User: What is the target?

Advisor: It is a VOC domain-containing protein from Methanobacteriaceae, possibly a single domain of the full protein.

User: Here is the target sequence: MKIKYNTMIVKNMDESLKFYTETLDFEIDSQYDLPQAKIILLKGEGDAMIELIQNKVHETGLYSIGMDVEDMNAEVEKLKSRGIEFVMEPVDINAGSMALFKDPNGVNIVLVKHS

And here is the starting binder, a nanobody: QVQLVESGGGLVQAGGSLRLSCAASGFTFYRRIIGWYRQAPGKEREFVAAIFAHIGLTYYADSVKGRFTISRDNAKNTVYLQMNSLKPEDTAVYYCAVIKPKSYDRKEDYDYWGQGTQVTVSS

Folding the sequences together gives this model.
Amino acid sequence: MKIKYNTMIVKNMDESLKFYTETLDFEIDSQYDLPQAKIILLKGEGDAMIELIQNKVHETGLYSIGMDVEDMNAEVEKLKSRGIEFVMEPVDINAGSMALFKDPNGVNIVLVKHS
Amino acid sequence: QVQLVESGGGLVQAGGSLRLSCAASGFTFYRRIIGWYRQAPGKEREFVAAIFAHIGLTYYADSVKGRFTISRDNAKNTVYLQMNSLKPEDTAVYYCAVIKPKSYDRKEDYDYWGQGTQVTVSS
Repeated sequence: MKIKYNTMIVKNMDESLKFYTETLDFEIDSQYDLPQAKIILLKGEGDAMIELIQNKVHETGLYSIGMDVEDMNAEVEKLKSRGIEFVMEPVDINAGSMALFKDPNGVNIVLVKHS
Repeated sequence: QVQLVESGGGLVQAGGSLRLSCAASGFTFYRRIIGWYRQAPGKEREFVAAIFAHIGLTYYADSVKGRFTISRDNAKNTVYLQMNSLKPEDTAVYYCAVIKPKSYDRKEDYDYWGQGTQVTVSS
């Protein structure tokens, strides 16, 4: 599996964006334009991205790690055999599939197979 | 192939509750924002609530905050809007929509909309 997205909750998007784009030279890849939400996807030199989400309800810090998988069923069977309990088991639809479990620290681990 | 089907609308007295459902097909919830919007007669469509569905983060318009709750059931590929303490000004057609990210090209980005479900709150 490949690490694709590292999602972090921030309290102040302008401050965080300045840090990543001006101090660390990251580029904005994309953003969601919602009246009550600020979500920005950042890219650096590697394939993995940083996703910043402004949300005042949740604590700041690492919230989720998104991972691309090639064979969802094989990965899920392997992880179950190793004692993983899925919060959400994969639903296989024509557009792809997604599964969710937690790491030992409560971080959301999201597995994605693209169609 | 993307389909959004709203249900759960109806007539309710002020102070009452309704639960709307948005059943989605043709896509996974991964990196999708599912939103509820509403349009009253003679008014522009307005944002109500949204969920970043694969991770469960939620967002609300100020006018509904504390009264409405958006949630999802990823196994059923369905998003819900629980509407409590309903007021006559909540009367509208409620639409479900999928929102995709913008890549700095400045396009309007509601990928897909449902047909809508009527909510009528009587005084």

Where do they meet?

Advisor: The site spans target strands bearing Tyr5, Glu51, Tyr63, Met98 and Val110, along with loops that include Gln31 to Ala37 and Ile93 to Gly96. Numbering is sequential along each chain, with no antibody scheme. All structures here are computed, and binding effects are predicted from them rather than measured.

User: I'm thinking about S103G in the binder's CDR3. Is it worth it?

Advisor: Not for binding; little change is expected. Ser103 only grazes target Asp29 and Ser30, and glycine still grazes Asp29, so the side chain seems to add little. The starting design remains the incumbent, the best so far and the basis for the next substitution.

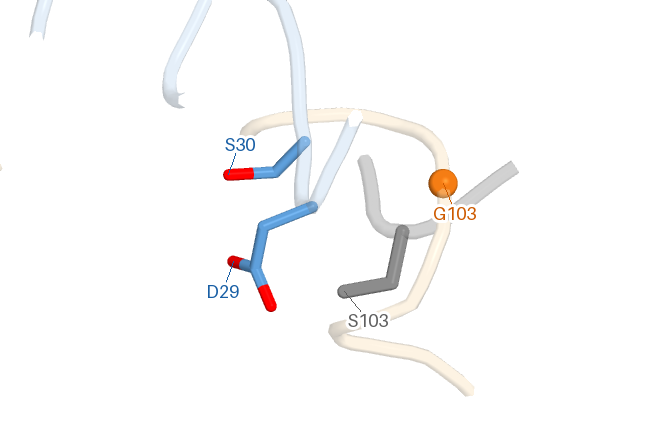
S103G beside target Asp29 and Ser30, with the old side chain gray, the new one orange and target residues blue. Only one of the repeated predictions is pictured each time, with dashes for its possible hydrogen bonds; the description keeps to bonds found in a majority of the models.

User: Does F29G, in CDR1, compromise binding relative to the incumbent?

Advisor: No, it is predicted to roughly match it. Phe29 hardly reaches target Met98, and glycine just brushes Ala95. A few other contacts go, including binder Thr28 against target Ile93, at no evident cost.

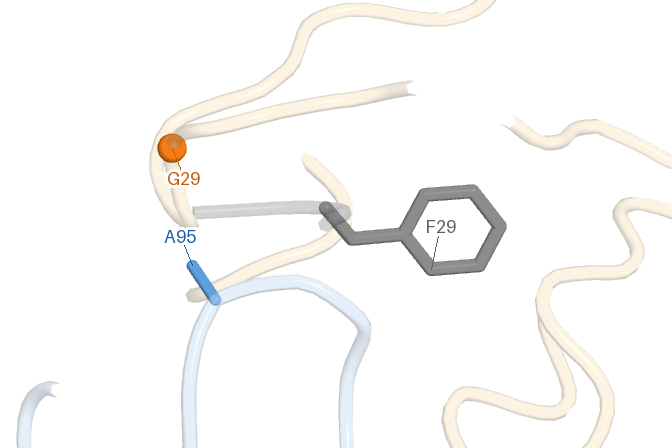
F29G near target Ala95, with the old binder laid onto the new pose.

User: Classify the effect of F29N on binding as increased, decreased or unchanged.

Advisor: Essentially unchanged, by prediction. Asparagine also trades the faint touch on target Met98 for one on Ala95. With a ring, an amide and no side chain all faring alike, this position appears peripheral.

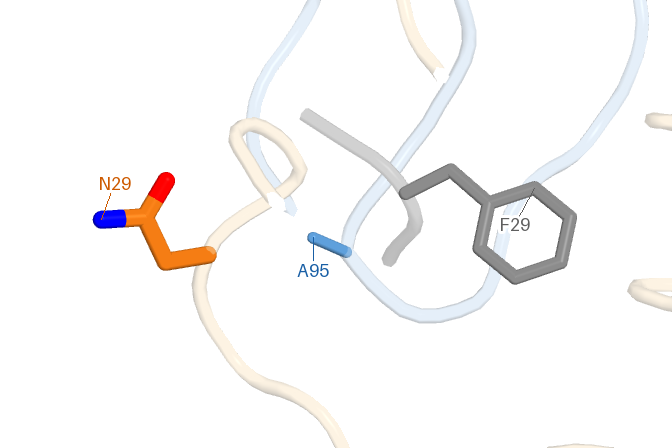
F29N near target Ala95, with the old binder laid onto the new pose.

User: Is R31D, in CDR1, likely to make the binder stickier?

Advisor: No, it is predicted to be less sticky. Arg31 forms a salt bridge with target Glu51, rests against Tyr5 and makes a backbone hydrogen bond to Tyr32. The aspartate design has no reliable pose, plausibly because a short acid would face another acid.

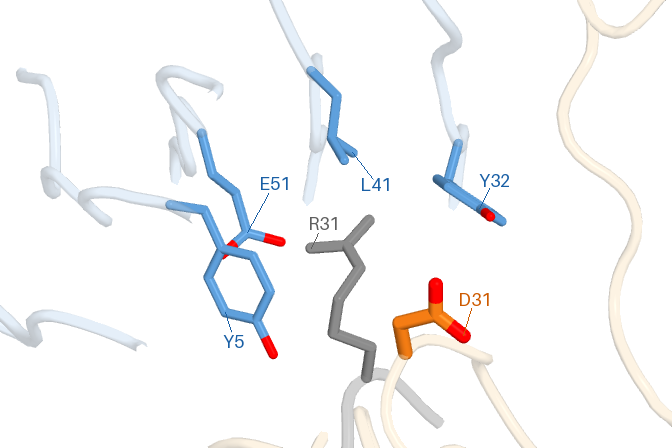
R31D with target Tyr5, Tyr32, Leu41 and Glu51.

User: Compared with the incumbent, does P101K in CDR3 improve binding?

Advisor: No, modelled binding is on a par. Pro101 lies against target Tyr32, and lysine keeps that contact while adding Ser30. Binder Tyr104 gains a backbone hydrogen bond with target Asp29, but binder Asp105 comes close to that same acid and some aromatic packing is lost. These effects may cancel.

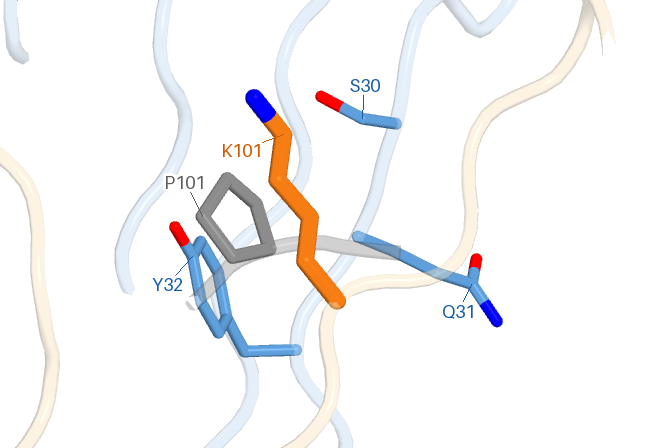
P101K with target Ser30, Gln31 and Tyr32.

User: In which direction does Y30R, in CDR1, push binding?

Advisor: Downward, the prediction says. Tyr30 nestles among target Tyr5, Met98, Val112 and His114, whereas the arginine design cannot be placed with confidence. This largely nonpolar pocket probably accommodates a charge poorly.

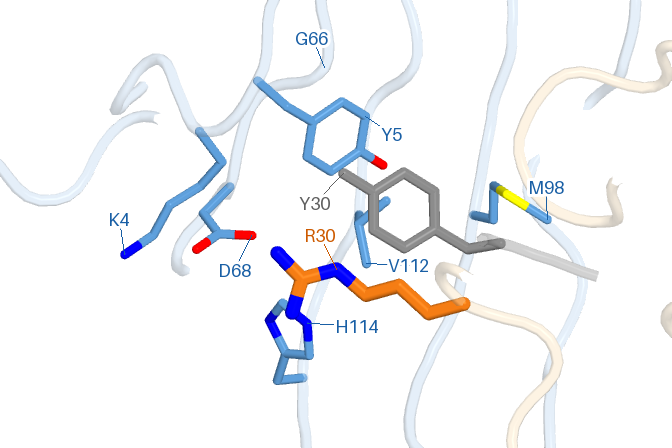
Y30R with target residues including Tyr5, Met98, Val112 and His114.

User: Is Y104F, in CDR3, worth making?

Advisor: Not for binding, which is expected to stay about level. Either ring contacts target Ile28. Phenylalanine adds target Gln31, and binder Ser103 gains a hydrogen bond to the backbone of target Asp29, without clear benefit. The starting design is still the incumbent.

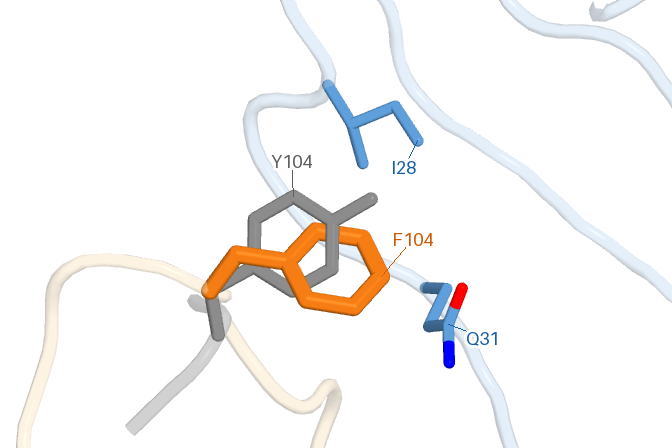
Y104F with target Ile28 and Gln31.

User: Does Y30F compromise binding?

Advisor: No, it is a predicted improvement. The ring keeps target Tyr5, Met98, Val112 and His114 and now meets Val110. Binder Ile33 and Ile99 also gain backbone hydrogen bonds to target Tyr32, though binder Phe52 loses its contact there. Shedding the hydroxyl may let the ring settle better among nonpolar side chains. This design becomes the incumbent.

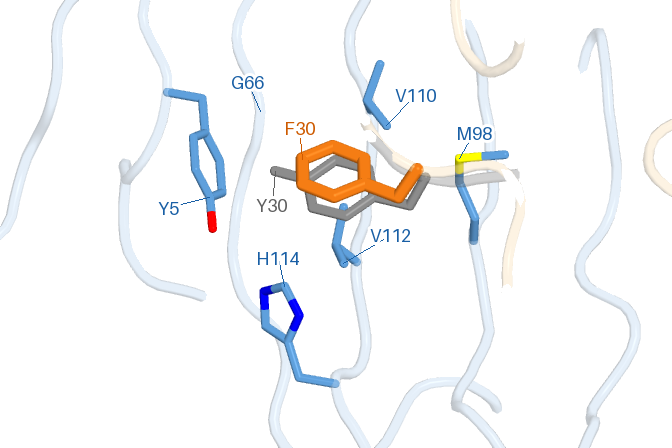
Y30F with target Tyr5, Gly66, Met98, Val110, Val112 and His114.

User: How would you classify binding with I55P, in CDR2: increased, decreased or unchanged?

Advisor: Decreased, as computed. Ile55 leans on target Tyr63; proline makes a backbone hydrogen bond to it and leans on Leu100 instead. Contacts shift widely, with binder His54 gaining a hydrogen bond to target Glu51 and binder Thr28 leaving target Gly96. Proline's rigid backbone may reseat the binder unfavorably.

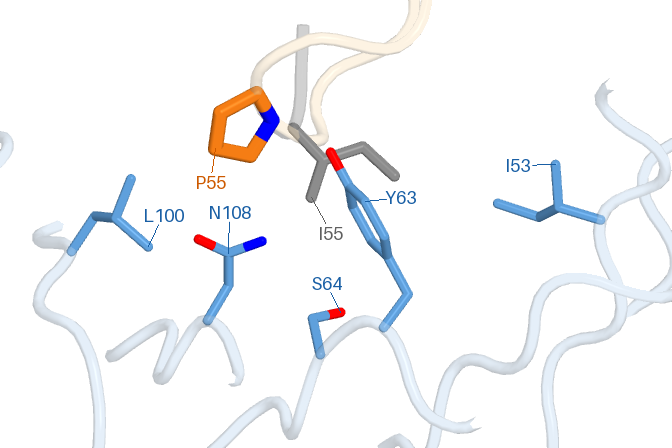
I55P with target Ile53, Tyr63, Ser64, Leu100 and Asn108.

User: Is I55L likely to make the binder stickier?

Advisor: Yes, it is predicted to be stickier. Leucine retains target Tyr63 and extends to Ser64 and Asn108. It is the same size as isoleucine but branches farther from the backbone, which suggests a better fit of shape. I55L joins Y30F in the incumbent.

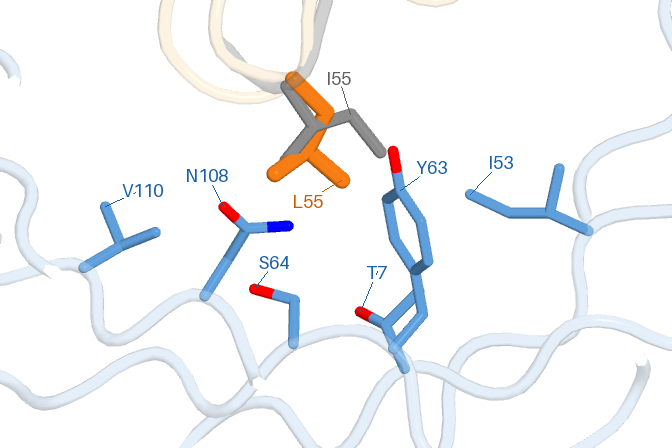
I55L with target residues including Tyr63, Ser64 and Asn108.

User: Against that incumbent, does the F30L design bind better?

Advisor: No, predicted binding declines sharply. Of the target pocket around Phe30, leucine holds only Met98, and neighboring binder Arg31 loses its packing against target Leu41 and Glu51. Being hydrophobic is apparently not enough without the broad, flat ring.

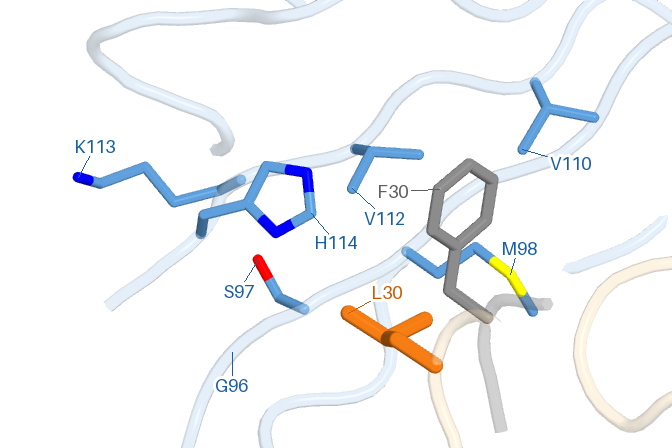
F30L with target residues including Met98, Val110, Val112 and His114.

User: Which way does K102S, in CDR3, push binding?

Advisor: Steeply downward, by prediction. Lys102 shares a backbone-to-backbone hydrogen bond with target Gln31, and the serine design yields no trustworthy pose. Serine could in principle make the same bond, so that contact does not explain the loss.

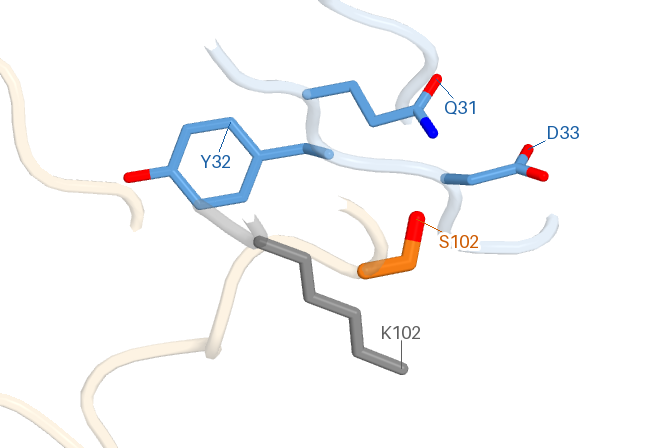
K102S laid onto the earlier design's pose, with target Gln31, Tyr32 and Asp33.

User: What about Y59T, in CDR2? Is it worth it?

Advisor: Probably not; binding is predicted to fall a long way. Tyr59 lies along target Gln36 and Ala37, while threonine instead hydrogen-bonds to the backbone of Pro35. Farther off, binder Thr28 loses target Ile93 and Gly96, and binder Phe30 loses target Met98, hinting that the smaller residue lets the whole binder shift.

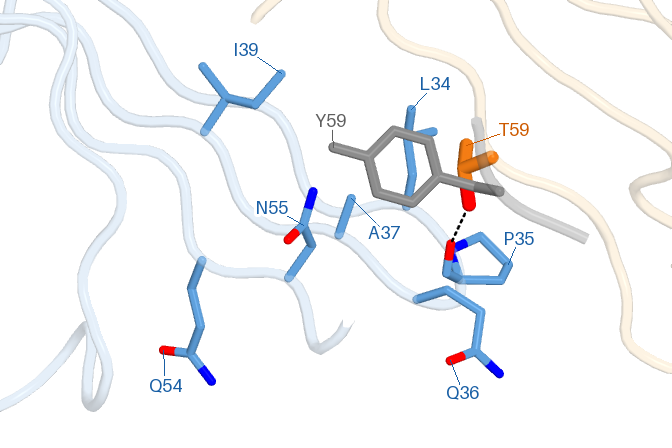
Y59T with target residues including Pro35, Gln36 and Ala37.

User: Does K100I, in CDR3, compromise binding relative to the incumbent?

Advisor: No, it improves modelled binding. Lysine only skims target Tyr32, and isoleucine skims Gln31 and Tyr32, so the benefit is probably indirect. Binder Phe47 and Ile99 now meet target Leu34, and binder Arg31 gains a hydrogen bond to target Tyr32, while the backbone bonds to it from binder Ile33 and Ile99 go. K100I is carried forward with Y30F and I55L.

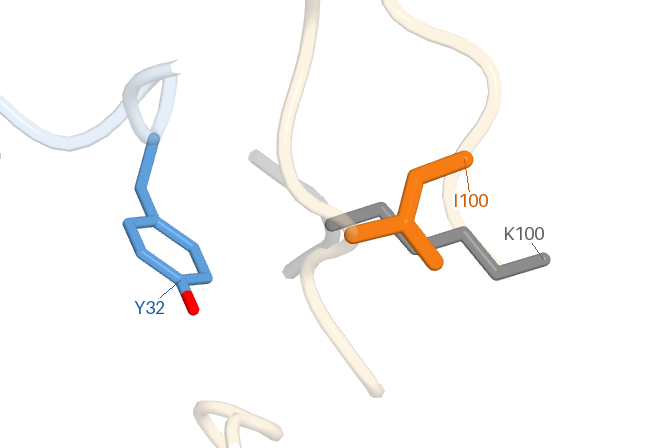
K100I beside target Tyr32.

User: Classify the effect of Y59F on binding.

Advisor: Greatly decreased, in the prediction. Phenylalanine keeps target Gln36 and Ala37 and even adds Ile39 and Ile53, although binder Arg31 loses its new hydrogen bond to target Tyr32. The hydroxyl seems to matter, but the contacts do not show why.

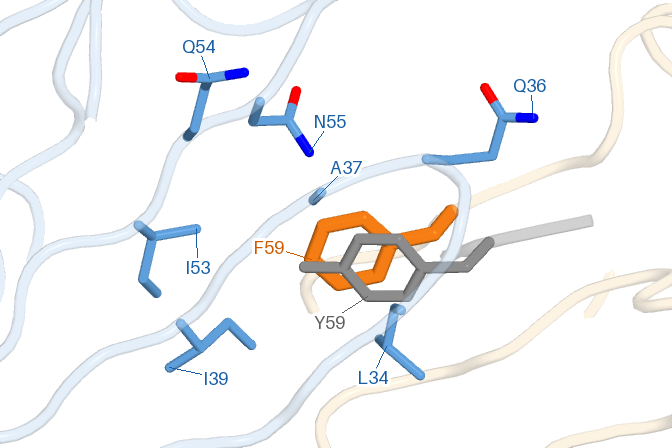
Y59F with target residues including Gln36, Ala37, Ile39 and Ile53.

User: Is F30S likely to make the binder stickier?

Advisor: No, it is expected to be far less sticky. In the incumbent, Phe30 sits against target Tyr5, Val110 and Val112; with serine, no dependable pose emerges. A small polar group presumably leaves that pocket unfilled.

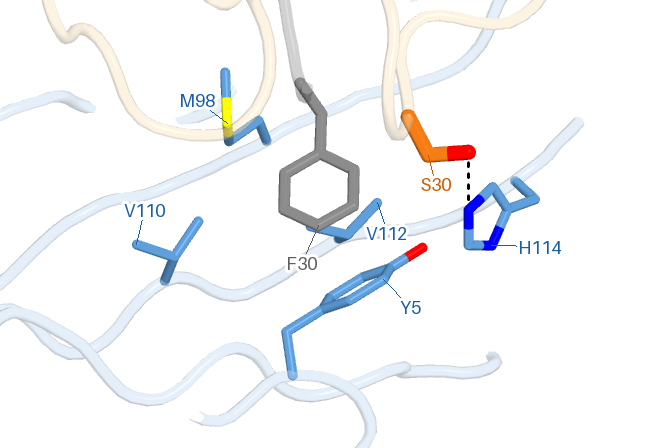
F30S with target Tyr5, Met98, Val110, Val112 and His114.

User: Compared with the incumbent, does K102Y improve binding?

Advisor: No, computed binding drops heavily. The backbone pairing with target Gln31 disappears, and tyrosine scarcely reaches Asp29 and Ser30. Binder Arg31 also loses a hydrogen bond to target Tyr32. Since small and bulky replacements both fare badly, lysine may help position the loop, or its charge may suit nearby target acids.

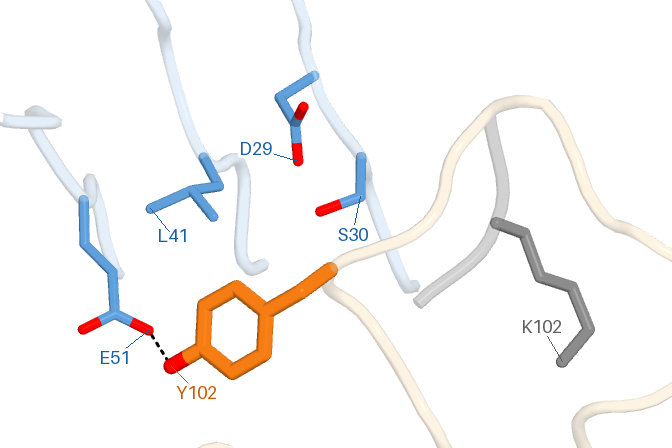
K102Y with target Asp29, Ser30, Leu41 and Glu51, the old binder laid onto the new pose.

User: In which direction does R31D push binding when made in the current incumbent?

Advisor: Far downward, as predicted. Arg31 here contacts target Tyr5 and Leu41, hydrogen-bonds to Tyr32 and pairs with Glu51. Aspartate again leaves the pose uncertain, consistent with a need for a long, positive side chain.

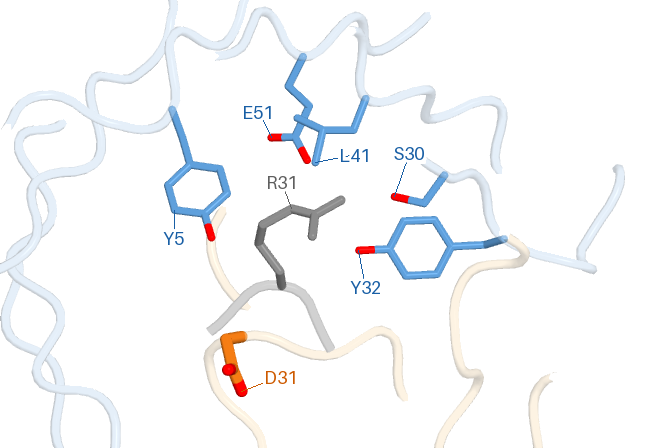
R31D laid onto the earlier design's pose, with target Tyr5, Ser30, Tyr32, Leu41 and Glu51.

User: Would T28E, in CDR1, be worth it?

Advisor: Probably not; binding is predicted to fall. Thr28 rests on target Ile93 and Gly96. Glutamate keeps Ile93 but swaps Gly96 for Ala95, and binder Phe30 regains target His114. A long, charged side chain may be ill suited to this nonpolar stretch of loop.

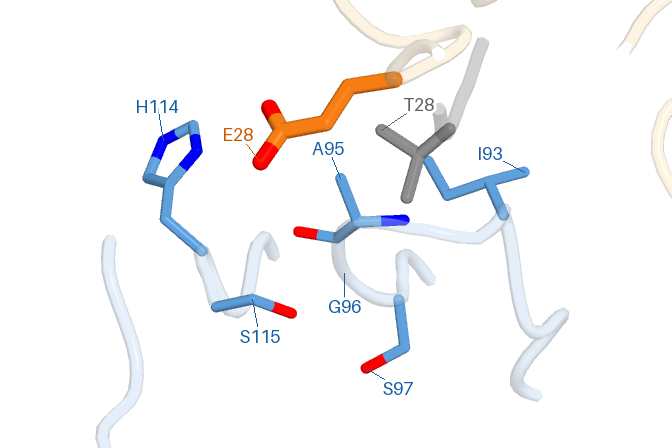
T28E with target residues including Ile93, Ala95 and Gly96.

User: Which design is best overall?

Advisor: The one carrying Y30F, I55L and K100I. It is predicted to bind far better than the start, and its interface is modelled with confidence.

Its sequence is: QVQLVESGGGLVQAGGSLRLSCAASGFTFFRRIIGWYRQAPGKEREFVAAIFAHLGLTYYADSVKGRFTISRDNAKNTVYLQMNSLKPEDTAVYYCAVIIPKSYDRKEDYDYWGQGTQVTVSS

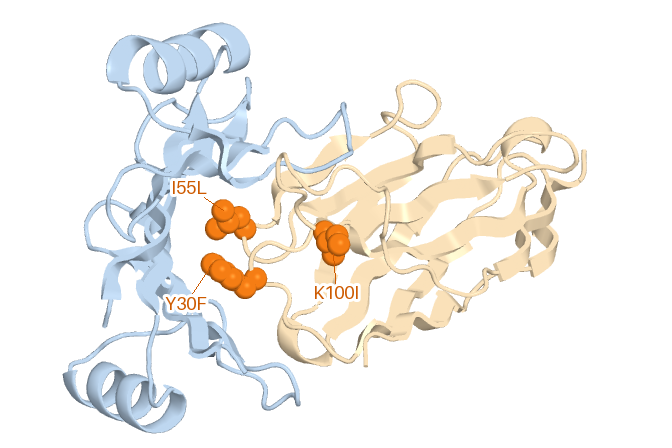
The final complex, with the target pale blue, the binder pale orange and the side chains changed by Y30F, I55L and K100I as orange spheres.

User: What does this target want from a binder?

Advisor: In CDR1, the predictions favor phenylalanine at position 30, filling the pocket at target Tyr5, Val110 and Val112, and arginine at 31, opposite target Glu51. In CDR2, they favor leucine at 55 against target Tyr63, and tyrosine at 59, hydroxyl included, along target Gln36 and Ala37. In CDR3, they favor lysine at 102, whose backbone pairs with target Gln31, and isoleucine over lysine at 100. Binder Ile33, Phe52 and Leu57 add hydrophobic packing, though no substitution tests them.

Binder positions 29, 101, 103 and 104 tolerate the substitutions tried. The predictions argue against acids at 28 or 31, smaller or charged residues at 30, proline at 55, and giving up Tyr59 or Lys102. Extra contacts alone are a poor guide to what they favor, and so is chemical similarity: the same tyrosine-to-phenylalanine change raises predicted binding at 30 and sharply lowers it at 59.